# Remodelling a minibinder against a Nannocystis MerR family regulator

The surface covered by this binder, on a MerR family transcriptional regulator from Nannocystis, ran from a loop near the amino terminus across helices bearing both nonpolar and charged side chains.

Target sequence: MSHESKGLPRFATPEEVDAAATRRAVEVFRSFPNVYVPAEQVAGAGGIEKLSLTDWVRAGLLPKPEGSGGRGNKSRYPLYAVTCASFVKGQREMGFSLAEIRPQLTVKFGKKIVELLAEPRQSRNDARKNRLDDA

Starting binder, 93 residues: MKEKLKKVREKIFKILENFEDNEDDIDALEKMLDELEEIKDELKKLRKEIKKMAKDGDEDVEELMIMARRVAIYRNDVVMLINLYYIPLRYAQ

A model of the two together, with the target as the first chain:
Amino acid sequence: MSHESKGLPRFATPEEVDAAATRRAVEVFRSFPNVYVPAEQVAGAGGIEKLSLTDWVRAGLLPKPEGSGGRGNKSRYPLYAVTCASFVKGQREMGFSLAEIRPQLTVKFGKKIVELLAEPRQSRNDARKNRLDDA
Amino acid sequence: MKEKLKKVREKIFKILENFEDNEDDIDALEKMLDELEEIKDELKKLRKEIKKMAKDGDEDVEELMIMARRVAIYRNDVVMLINLYYIPLRYAQ
Repeated sequence: MSHESKGLPRFATPEEVDAAATRRAVEVFRSFPNVYVPAEQVAGAGGIEKLSLTDWVRAGLLPKPEGSGGRGNKSRYPLYAVTCASFVKGQREMGFSLAEIRPQLTVKFGKKIVELLAEPRQSRNDARKNRLDDA
Repeated sequence: MKEKLKKVREKIFKILENFEDNEDDIDALEKMLDELEEIKDELKKLRKEIKKMAKDGDEDVEELMIMARRVAIYRNDVVMLINLYYIPLRYAQ
């Protein structure tokens, strides 16, 4: 009974909890593709004011919300935006800029999920230049 | 102060343990989220105390601030995980 490491829950560290949340976010995306949450939940997970979510969307760290053109305070986000916001908050607390966090999302969640996020303005400019496709 | 931060971390860990057995229970998940909100307030108080220790000449402030930041990150990660179970139960049929 002195083997404490064998009895530890799998979610003992922030990294382990974050990995479990990442797996769950992918599962929910596949199982509940139309689950949307109020912007307040995403902002809470990110530790920011709701109005600041637009900055994160423009930086390509969150998906575009639904309903953002009209009443503002009725914006809703897909569920996995909660996961992205929490990740961004954690990385900001460690001193990373928003620009530095964008590629970290790809490492964390994979290319398919990041393609669902908003495109940053600089990415749009690169697409217009068509500089990549010479193969 | 280190002991206070360790006790907060243990509270979060205990909530996570209870979550594993209650991931289908909306009322239990709401209670856990409420408890985590109380822990957020407790961490705010501890961070204020650490700042006072710096002004009173204590030399360990940097280590304590790093520790407090890690506990806050841990709390946020647990909140995120619980919400990923709670919100589909709340909003999906």

All structures and outcomes below were computed, and none was measured in an assay. Each mutant was made from, and compared with, the best design so far, and its replacements were carried forward only where stated. Residues belong to the binder unless assigned to the target.

## p.Leu16Thr + p.Tyr85Leu + p.Ile87Ala

In the model, these replacements appeared to leave the binder far worse at binding. Leu16 in helix 1 had touched target Phe11, while Tyr85 and Ile87 in helix 3 had met target Arg24 and Leu79. All three side chains shrank, possibly removing too much packing at once, and no reliable complex emerged.

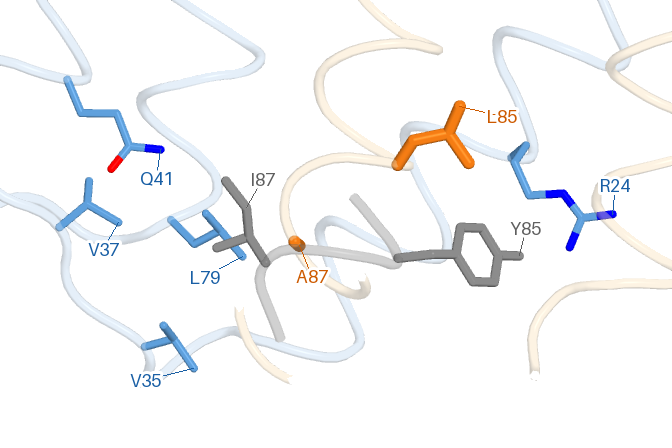
Replacements p.Ile87Ala and p.Tyr85Leu (old side chains gray, new orange) are shown with target Arg24 and Leu79 (blue). Throughout, dashed lines are the polar contacts of just the one model drawn; some don't hold up in repeat predictions, and the text doesn't count them.

## p.Tyr74Arg + p.Ile87Lys

Once this pair was introduced, the predicted interaction was severely undermined. Tyr74 had hydrogen-bonded to the backbone of target Ala12, and Ile87 had rested against target Leu79. The mutant could not be placed confidently, perhaps because positive charges suited these uncharged patches poorly.

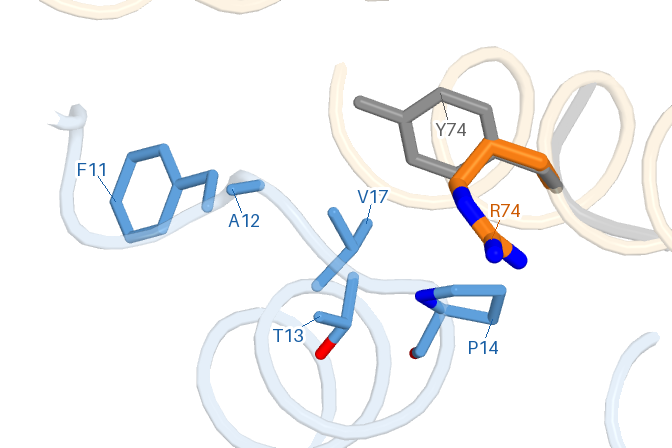
Replacement p.Tyr74Arg is overlaid on the earlier pose, near target Ala12 and Pro14.

## p.Leu16Trp + p.Asn76Tyr

This mutant's predicted affinity decreased sharply. Leu16 had contacted target Phe11, whereas Asn76 in helix 3 had only grazed target Ser86, Lys89 and Glu93. The aromatic rings may have been too bulky, although no dependable structure showed this.

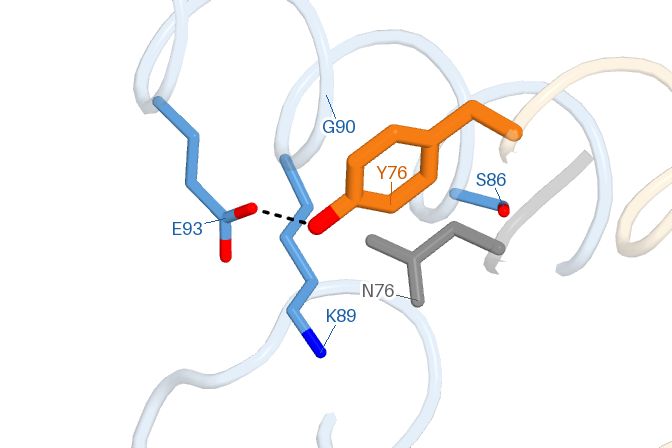
Replacement p.Asn76Tyr appears with target Ser86, Lys89 and Glu93.

## p.Glu17Arg + p.Leu84Lys

These replacements greatly weakened modelled binding. Glu17 had touched target Pro9, and Leu84 had nestled among target Ala21, Arg24 and Ala25. Burying a lysine there would probably be costly, but the mutant's placement was uncertain.

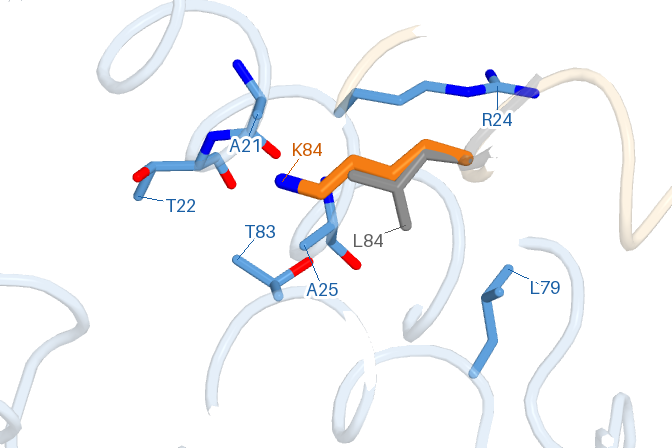
Replacement p.Leu84Lys is overlaid on the earlier pose, beside target Ala21, Arg24 and Ala25.

## p.Phe13Tyr + p.Glu37Asp

In the model, this pair appeared to improve binding, and both replacements were kept. In helix 1, Phe13 had contacted target Pro9 and Ala12; Tyr13 met target Leu8 and Ala12. Position 37 in helix 2 made no lasting contact in either form, so the more polar ring against the target's loop was the likelier, though unproven, cause.

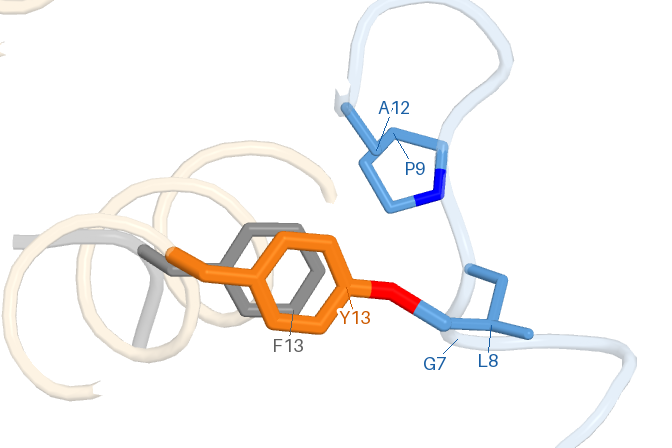
Replacement p.Phe13Tyr appears with target Leu8, Pro9 and Ala12.

## p.Arg47Tyr + p.Arg69Ile + p.Tyr91Phe

Once these replacements were made, the computed interaction was badly undermined, leaving no credible pose. Arg47 in helix 2 lost the charge that had paired with target Glu93, which Arg69 had only brushed. Tyr91, late in helix 3, had hydrogen-bonded to target Gln41, and phenylalanine lacked its hydroxyl. Either polar loss could have mattered.

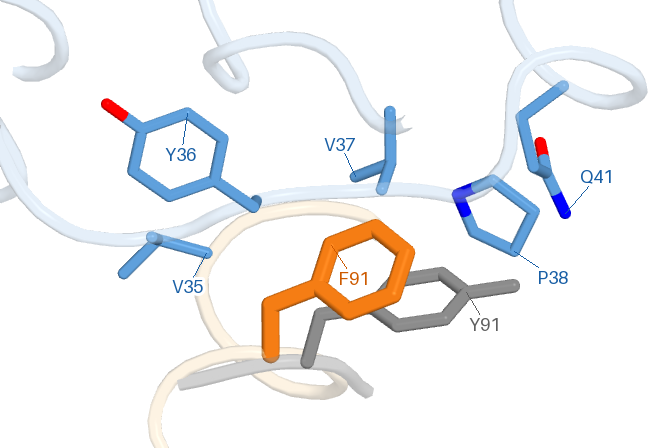
Replacement p.Tyr91Phe is overlaid on the earlier pose, near target Val37, Pro38 and Gln41.

## p.Lys14Asp + p.Arg69Gln + p.Arg70Phe

Predicted affinity increased, and all three replacements were carried forward. In helix 3, Gln69 hydrogen-bonded to the backbone of target Glu93, which Ala72 now also touched. Phe70 lay against target Pro14, where arginine had found no steady partner, while position 14 of the binder remained unengaged. Aromatic rings pack well on proline, but the individual contributions were not separated.

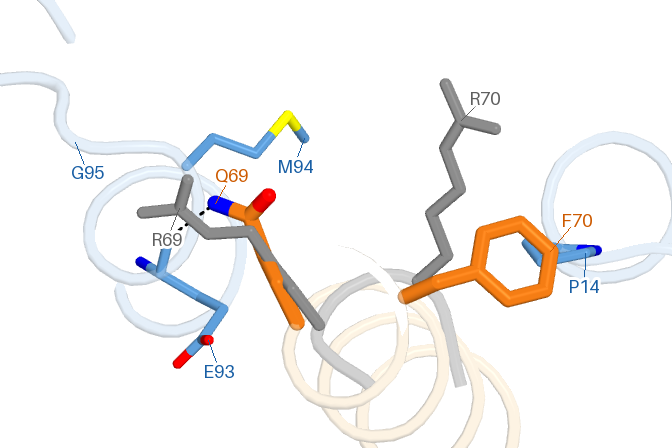
Replacements p.Arg69Gln and p.Arg70Phe appear with target Pro14 and Glu93.

## p.Arg47Lys + p.Gln69Arg

This pair weakened predicted binding. The shorter Lys47 did not maintain the salt bridge to target Glu93, and Arg69 gave up the backbone hydrogen bond, merely skimming target Met94. Phe70, Ala72 and Ile73 also lost contacts, suggesting that this stretch of helix 3 had loosened.

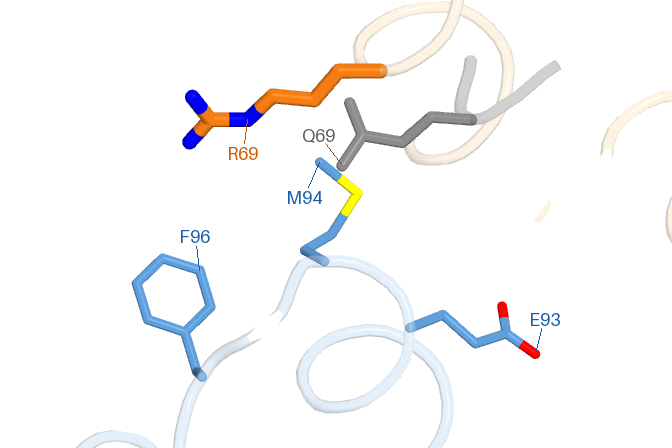
Replacement p.Gln69Arg appears with target Glu93 and Met94.

## p.Leu16Tyr + p.Val78Ala + p.Leu81Asp

In the model, this mutant appeared to bind far worse. In helix 3, Val78 had covered target Val17, which Leu16 grazed, and Leu81 had covered target Ala20 and Ala21. The binder adopted a different pose in which none of the new residues held a contact. Aspartate was plausibly a poor match for the alanine surface.

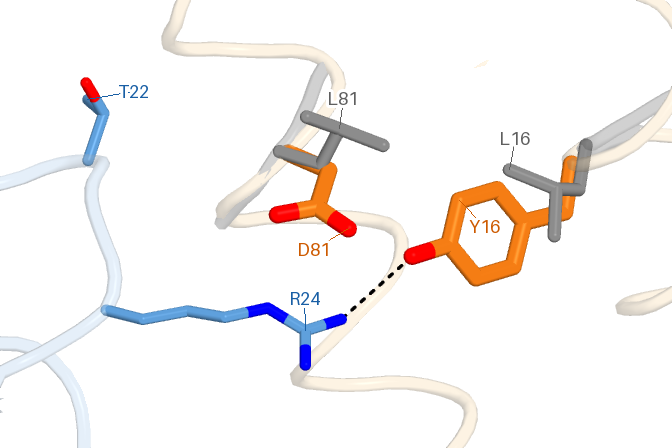
Replacements p.Leu81Asp and p.Leu16Tyr appear with target Thr22 and Arg24, the old binder overlaid on the new pose.

## p.Ile87Ala + p.Pro88Tyr

Once these replacements were made, the predicted interaction was strengthened, and both were retained. Ala87 still touched target Gln41 but exchanged target Leu79 for Val82. Tyr88 kept proline's contacts with target Phe32 and Leu79, though not Val28. Removing proline may have relaxed helix 3, with alanine making room for the ring; the same alanine had earlier appeared in a much poorer combination.

The pose also shifted. Glu20 and Glu23 gained salt bridges to target Arg24, while the Arg47 salt bridge and Gln69 hydrogen bond to target Glu93 disappeared.

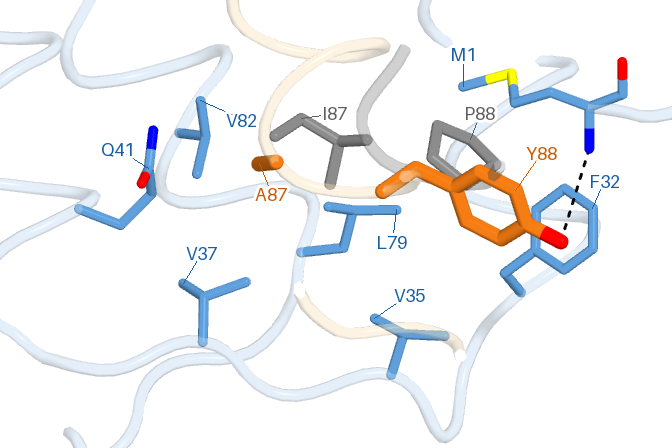
Replacements p.Pro88Tyr and p.Ile87Ala appear with target Phe32, Gln41, Leu79 and Val82.

## p.Asp37Glu + p.Val61Ala

Predicted affinity was roughly maintained, and the pair was not adopted. The longer Glu37 reached target Lys89, position 61 stayed off the interface, and Glu20 lost its contact with target Gly7. The new salt bridge brought no net gain, perhaps because water competes for exposed charges.

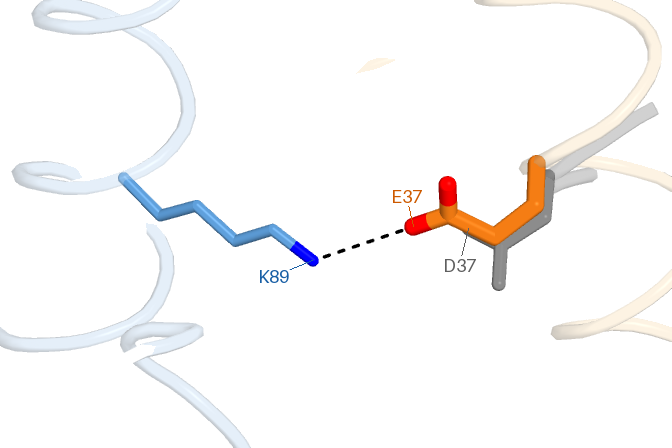
Replacement p.Asp37Glu appears with target Lys89.

## p.Phe19Ser + p.Met80Phe

These replacements greatly weakened computed binding, and no trustworthy complex resulted. Phe19 in helix 1 had scarcely reached target Arg24, but Met80 in helix 3 had fitted among target Ala21, Thr83, Ser86, Lys108 and Phe109. A rigid ring may not have suited that pocket, or Ser19 may have destabilized the binder itself.

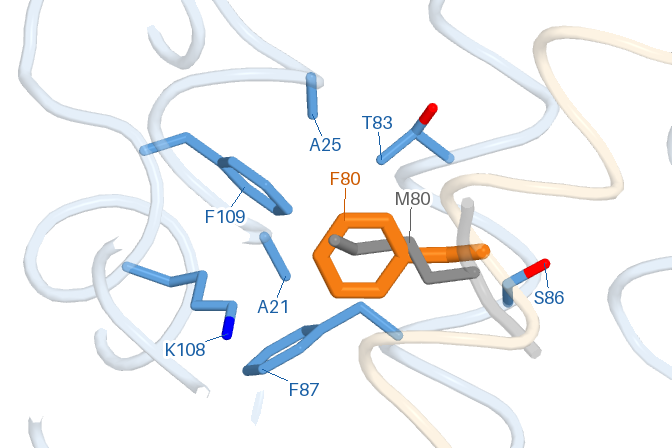
Replacement p.Met80Phe appears with target Ala21, Thr83, Ser86 and Phe109.

## p.Glu23Leu + p.Lys40Val + p.Tyr74His

In the model, these replacements appeared to leave binding much poorer. Leu23, in a loop, and Val40, in helix 2, could not preserve the salt bridges to target Arg24 and Glu93, respectively. His74 only brushed target Val17, against which tyrosine had packed. Losses of charge pairing and packing probably combined.

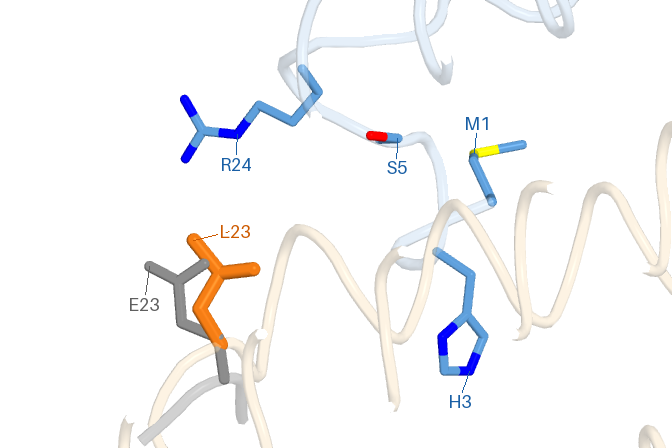
Replacement p.Glu23Leu appears with target His3, Ser5 and Arg24.

## p.Asp14Pro + p.Leu81Ser + p.Tyr86Trp

Once these were introduced, the modelled interaction was strongly undermined. Asp14 had by now paired with target Arg10; proline removed that bridge and may have distorted helix 1. Small, polar Ser81 retained little of leucine's packing against target Ala21, Arg24 and Ala25. Trp86, like tyrosine, touched target Gln41.

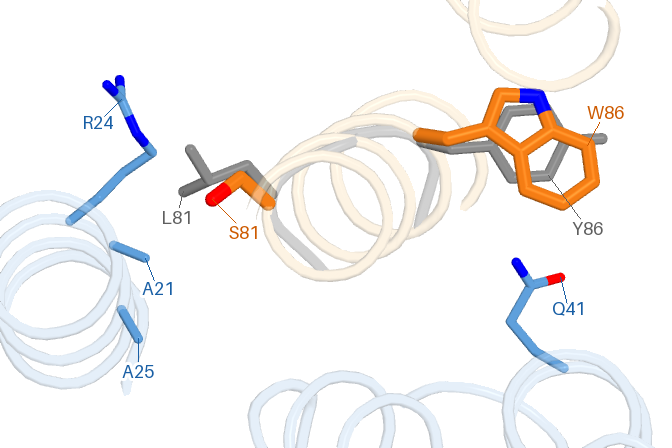
Replacements p.Leu81Ser and p.Tyr86Trp appear with target Ala21, Arg24 and Gln41.

## p.Tyr13Glu + p.Asn76Thr

This mutant's predicted affinity was about the same, and it was set aside. Thr76 lay against target Gly90 as asparagine had, while Glu13 lost tyrosine's contact with target Arg10. In this pose, the ring at position 13 seemed dispensable.

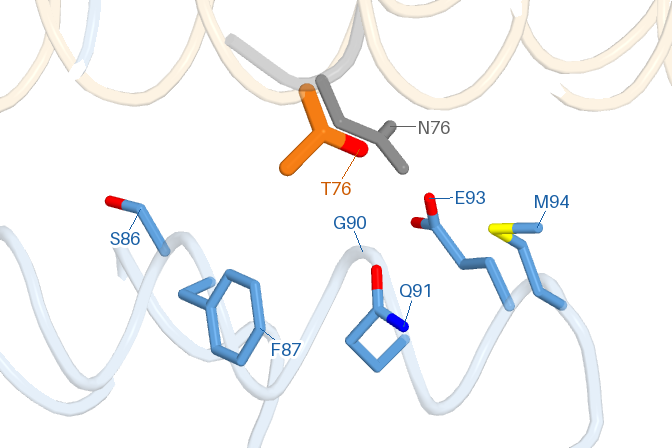
Replacement p.Asn76Thr appears with target Gly90 and Met94.

## p.Glu23Ala + p.Tyr91Lys

This pair sharply weakened predicted binding and left the pose unresolved. Ala23 lacked the charge that had engaged target Arg24, and Lys91 lacked the ring that had covered target Val37, Pro38 and Gln41. Either loss might have been responsible.

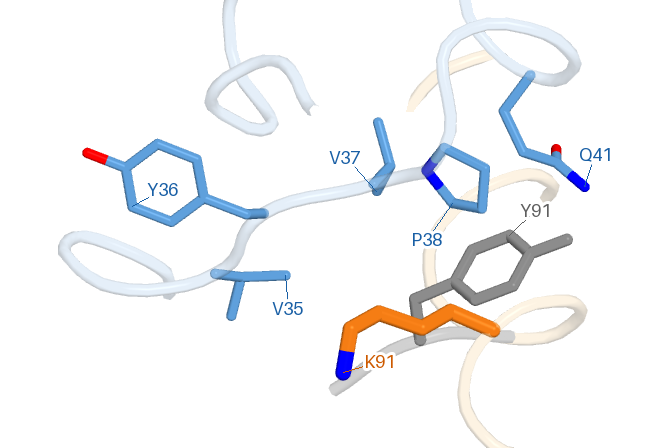
Replacement p.Tyr91Lys appears with target Val37, Pro38 and Gln41.

## p.Leu16Ile + p.Asp77Tyr

In the model, this mutant appeared far worse at binding. Ile16 preserved the contact with target Leu8. In helix 3, Asp77 had bridged to target Lys108 despite the like charge of nearby target Asp18. Tyr77 hydrogen-bonded to that aspartate instead, while Lys40, Asn83 and Leu84 lost contacts. The missing bridge and added bulk may have outweighed the relief from repulsion.

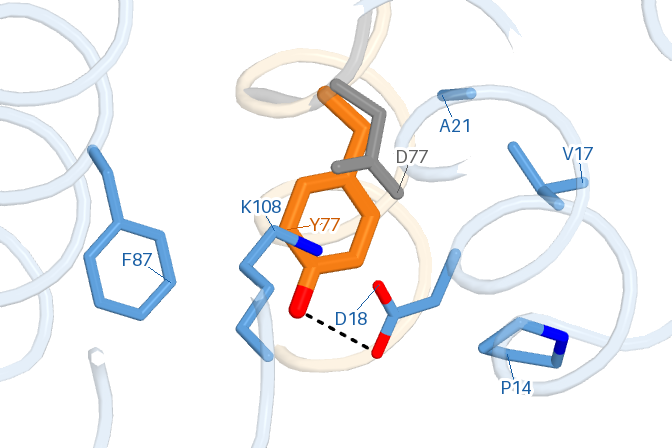
Replacement p.Asp77Tyr appears with target Asp18, Phe87 and Lys108.

## p.Phe70Leu + p.Ala92Tyr

Once this pair was made, the predicted interaction was heavily undermined. Phe70 had rested on target Pro14, and Ala92, in the terminal loop, on target Val35. Losing one ring or crowding in another could have been harmful, but no reliable structure distinguished the two.

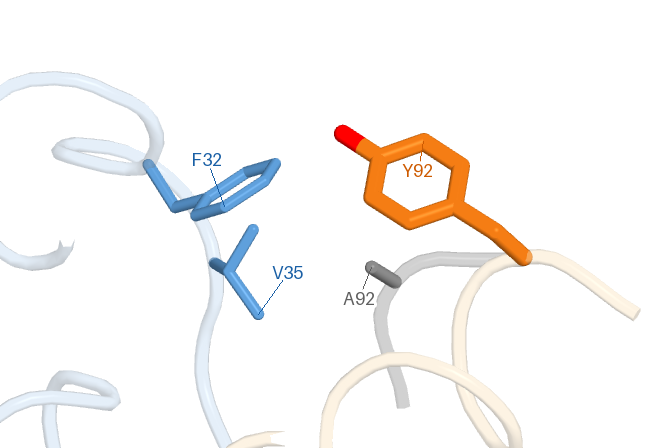
Replacement p.Ala92Tyr appears with target Phe32 and Val35.

## p.Leu81Ala + p.Tyr88Gln

These replacements greatly weakened modelled binding. Gln88 still reached target Phe32 and Leu79, though with a polar group, whereas Ala81 lost target Ala21 and Ala25 and only grazed target Arg24. Every mutant lacking Leu81 fared much worse, suggesting that its nonpolar bulk mattered, although it was never replaced alone.

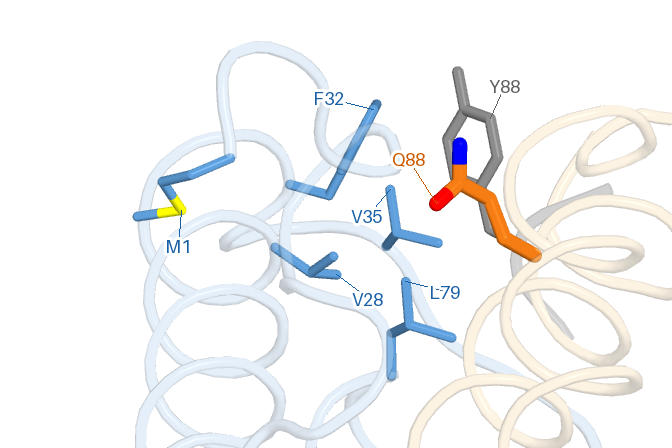
Replacement p.Tyr88Gln appears with target Phe32 and Leu79.

## The resulting design

The best design combined p.Phe13Tyr + p.Lys14Asp + p.Glu37Asp + p.Arg69Gln + p.Arg70Phe + p.Ile87Ala + p.Pro88Tyr. It was predicted to bind far better than the start, through a confidently modelled interface.

Final sequence: MKEKLKKVREKIYDILENFEDNEDDIDALEKMLDELDEIKDELKKLRKEIKKMAKDGDEDVEELMIMAQFVAIYRNDVVMLINLYYAYLRYAQ

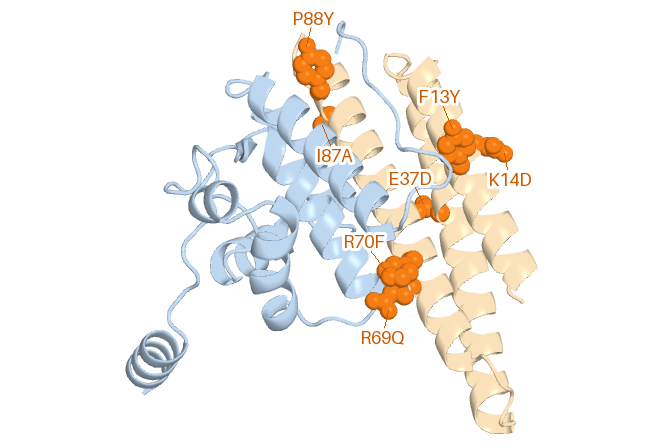
The whole complex shows the target in pale blue and the binder in pale orange, with side chains changed from the start as orange spheres.

## What the target wanted from a binder

The predictions favored an interface carried mainly by helix 3: flexible, nonpolar Met80 in its pocket, and leucines at 81 and 84 against the target helix bearing Ala21 and Ala25. Aromatic residues flanked this centre, with Phe70 and Tyr74 on target Pro14 and Val17, Tyr88 on target Phe32 and Leu79, and Tyr91 on target Val37 and Pro38. Small alanines at 87 and 92 accompanied them.

The favored charges paired Asp14 with target Arg10, Glu20 and Glu23 with target Arg24, Lys40 and Arg75 with target Glu93, and Asp77 with target Lys108. Positions 13, 37, 61 and 76 tolerated some variation.

Because replacements always came in groups, these preferences remained inferences. The predictions argued against shrinking or charging the central leucines, placing rings at 77, 80 or 92, and stripping away the flanking aromatics or the acid at 23.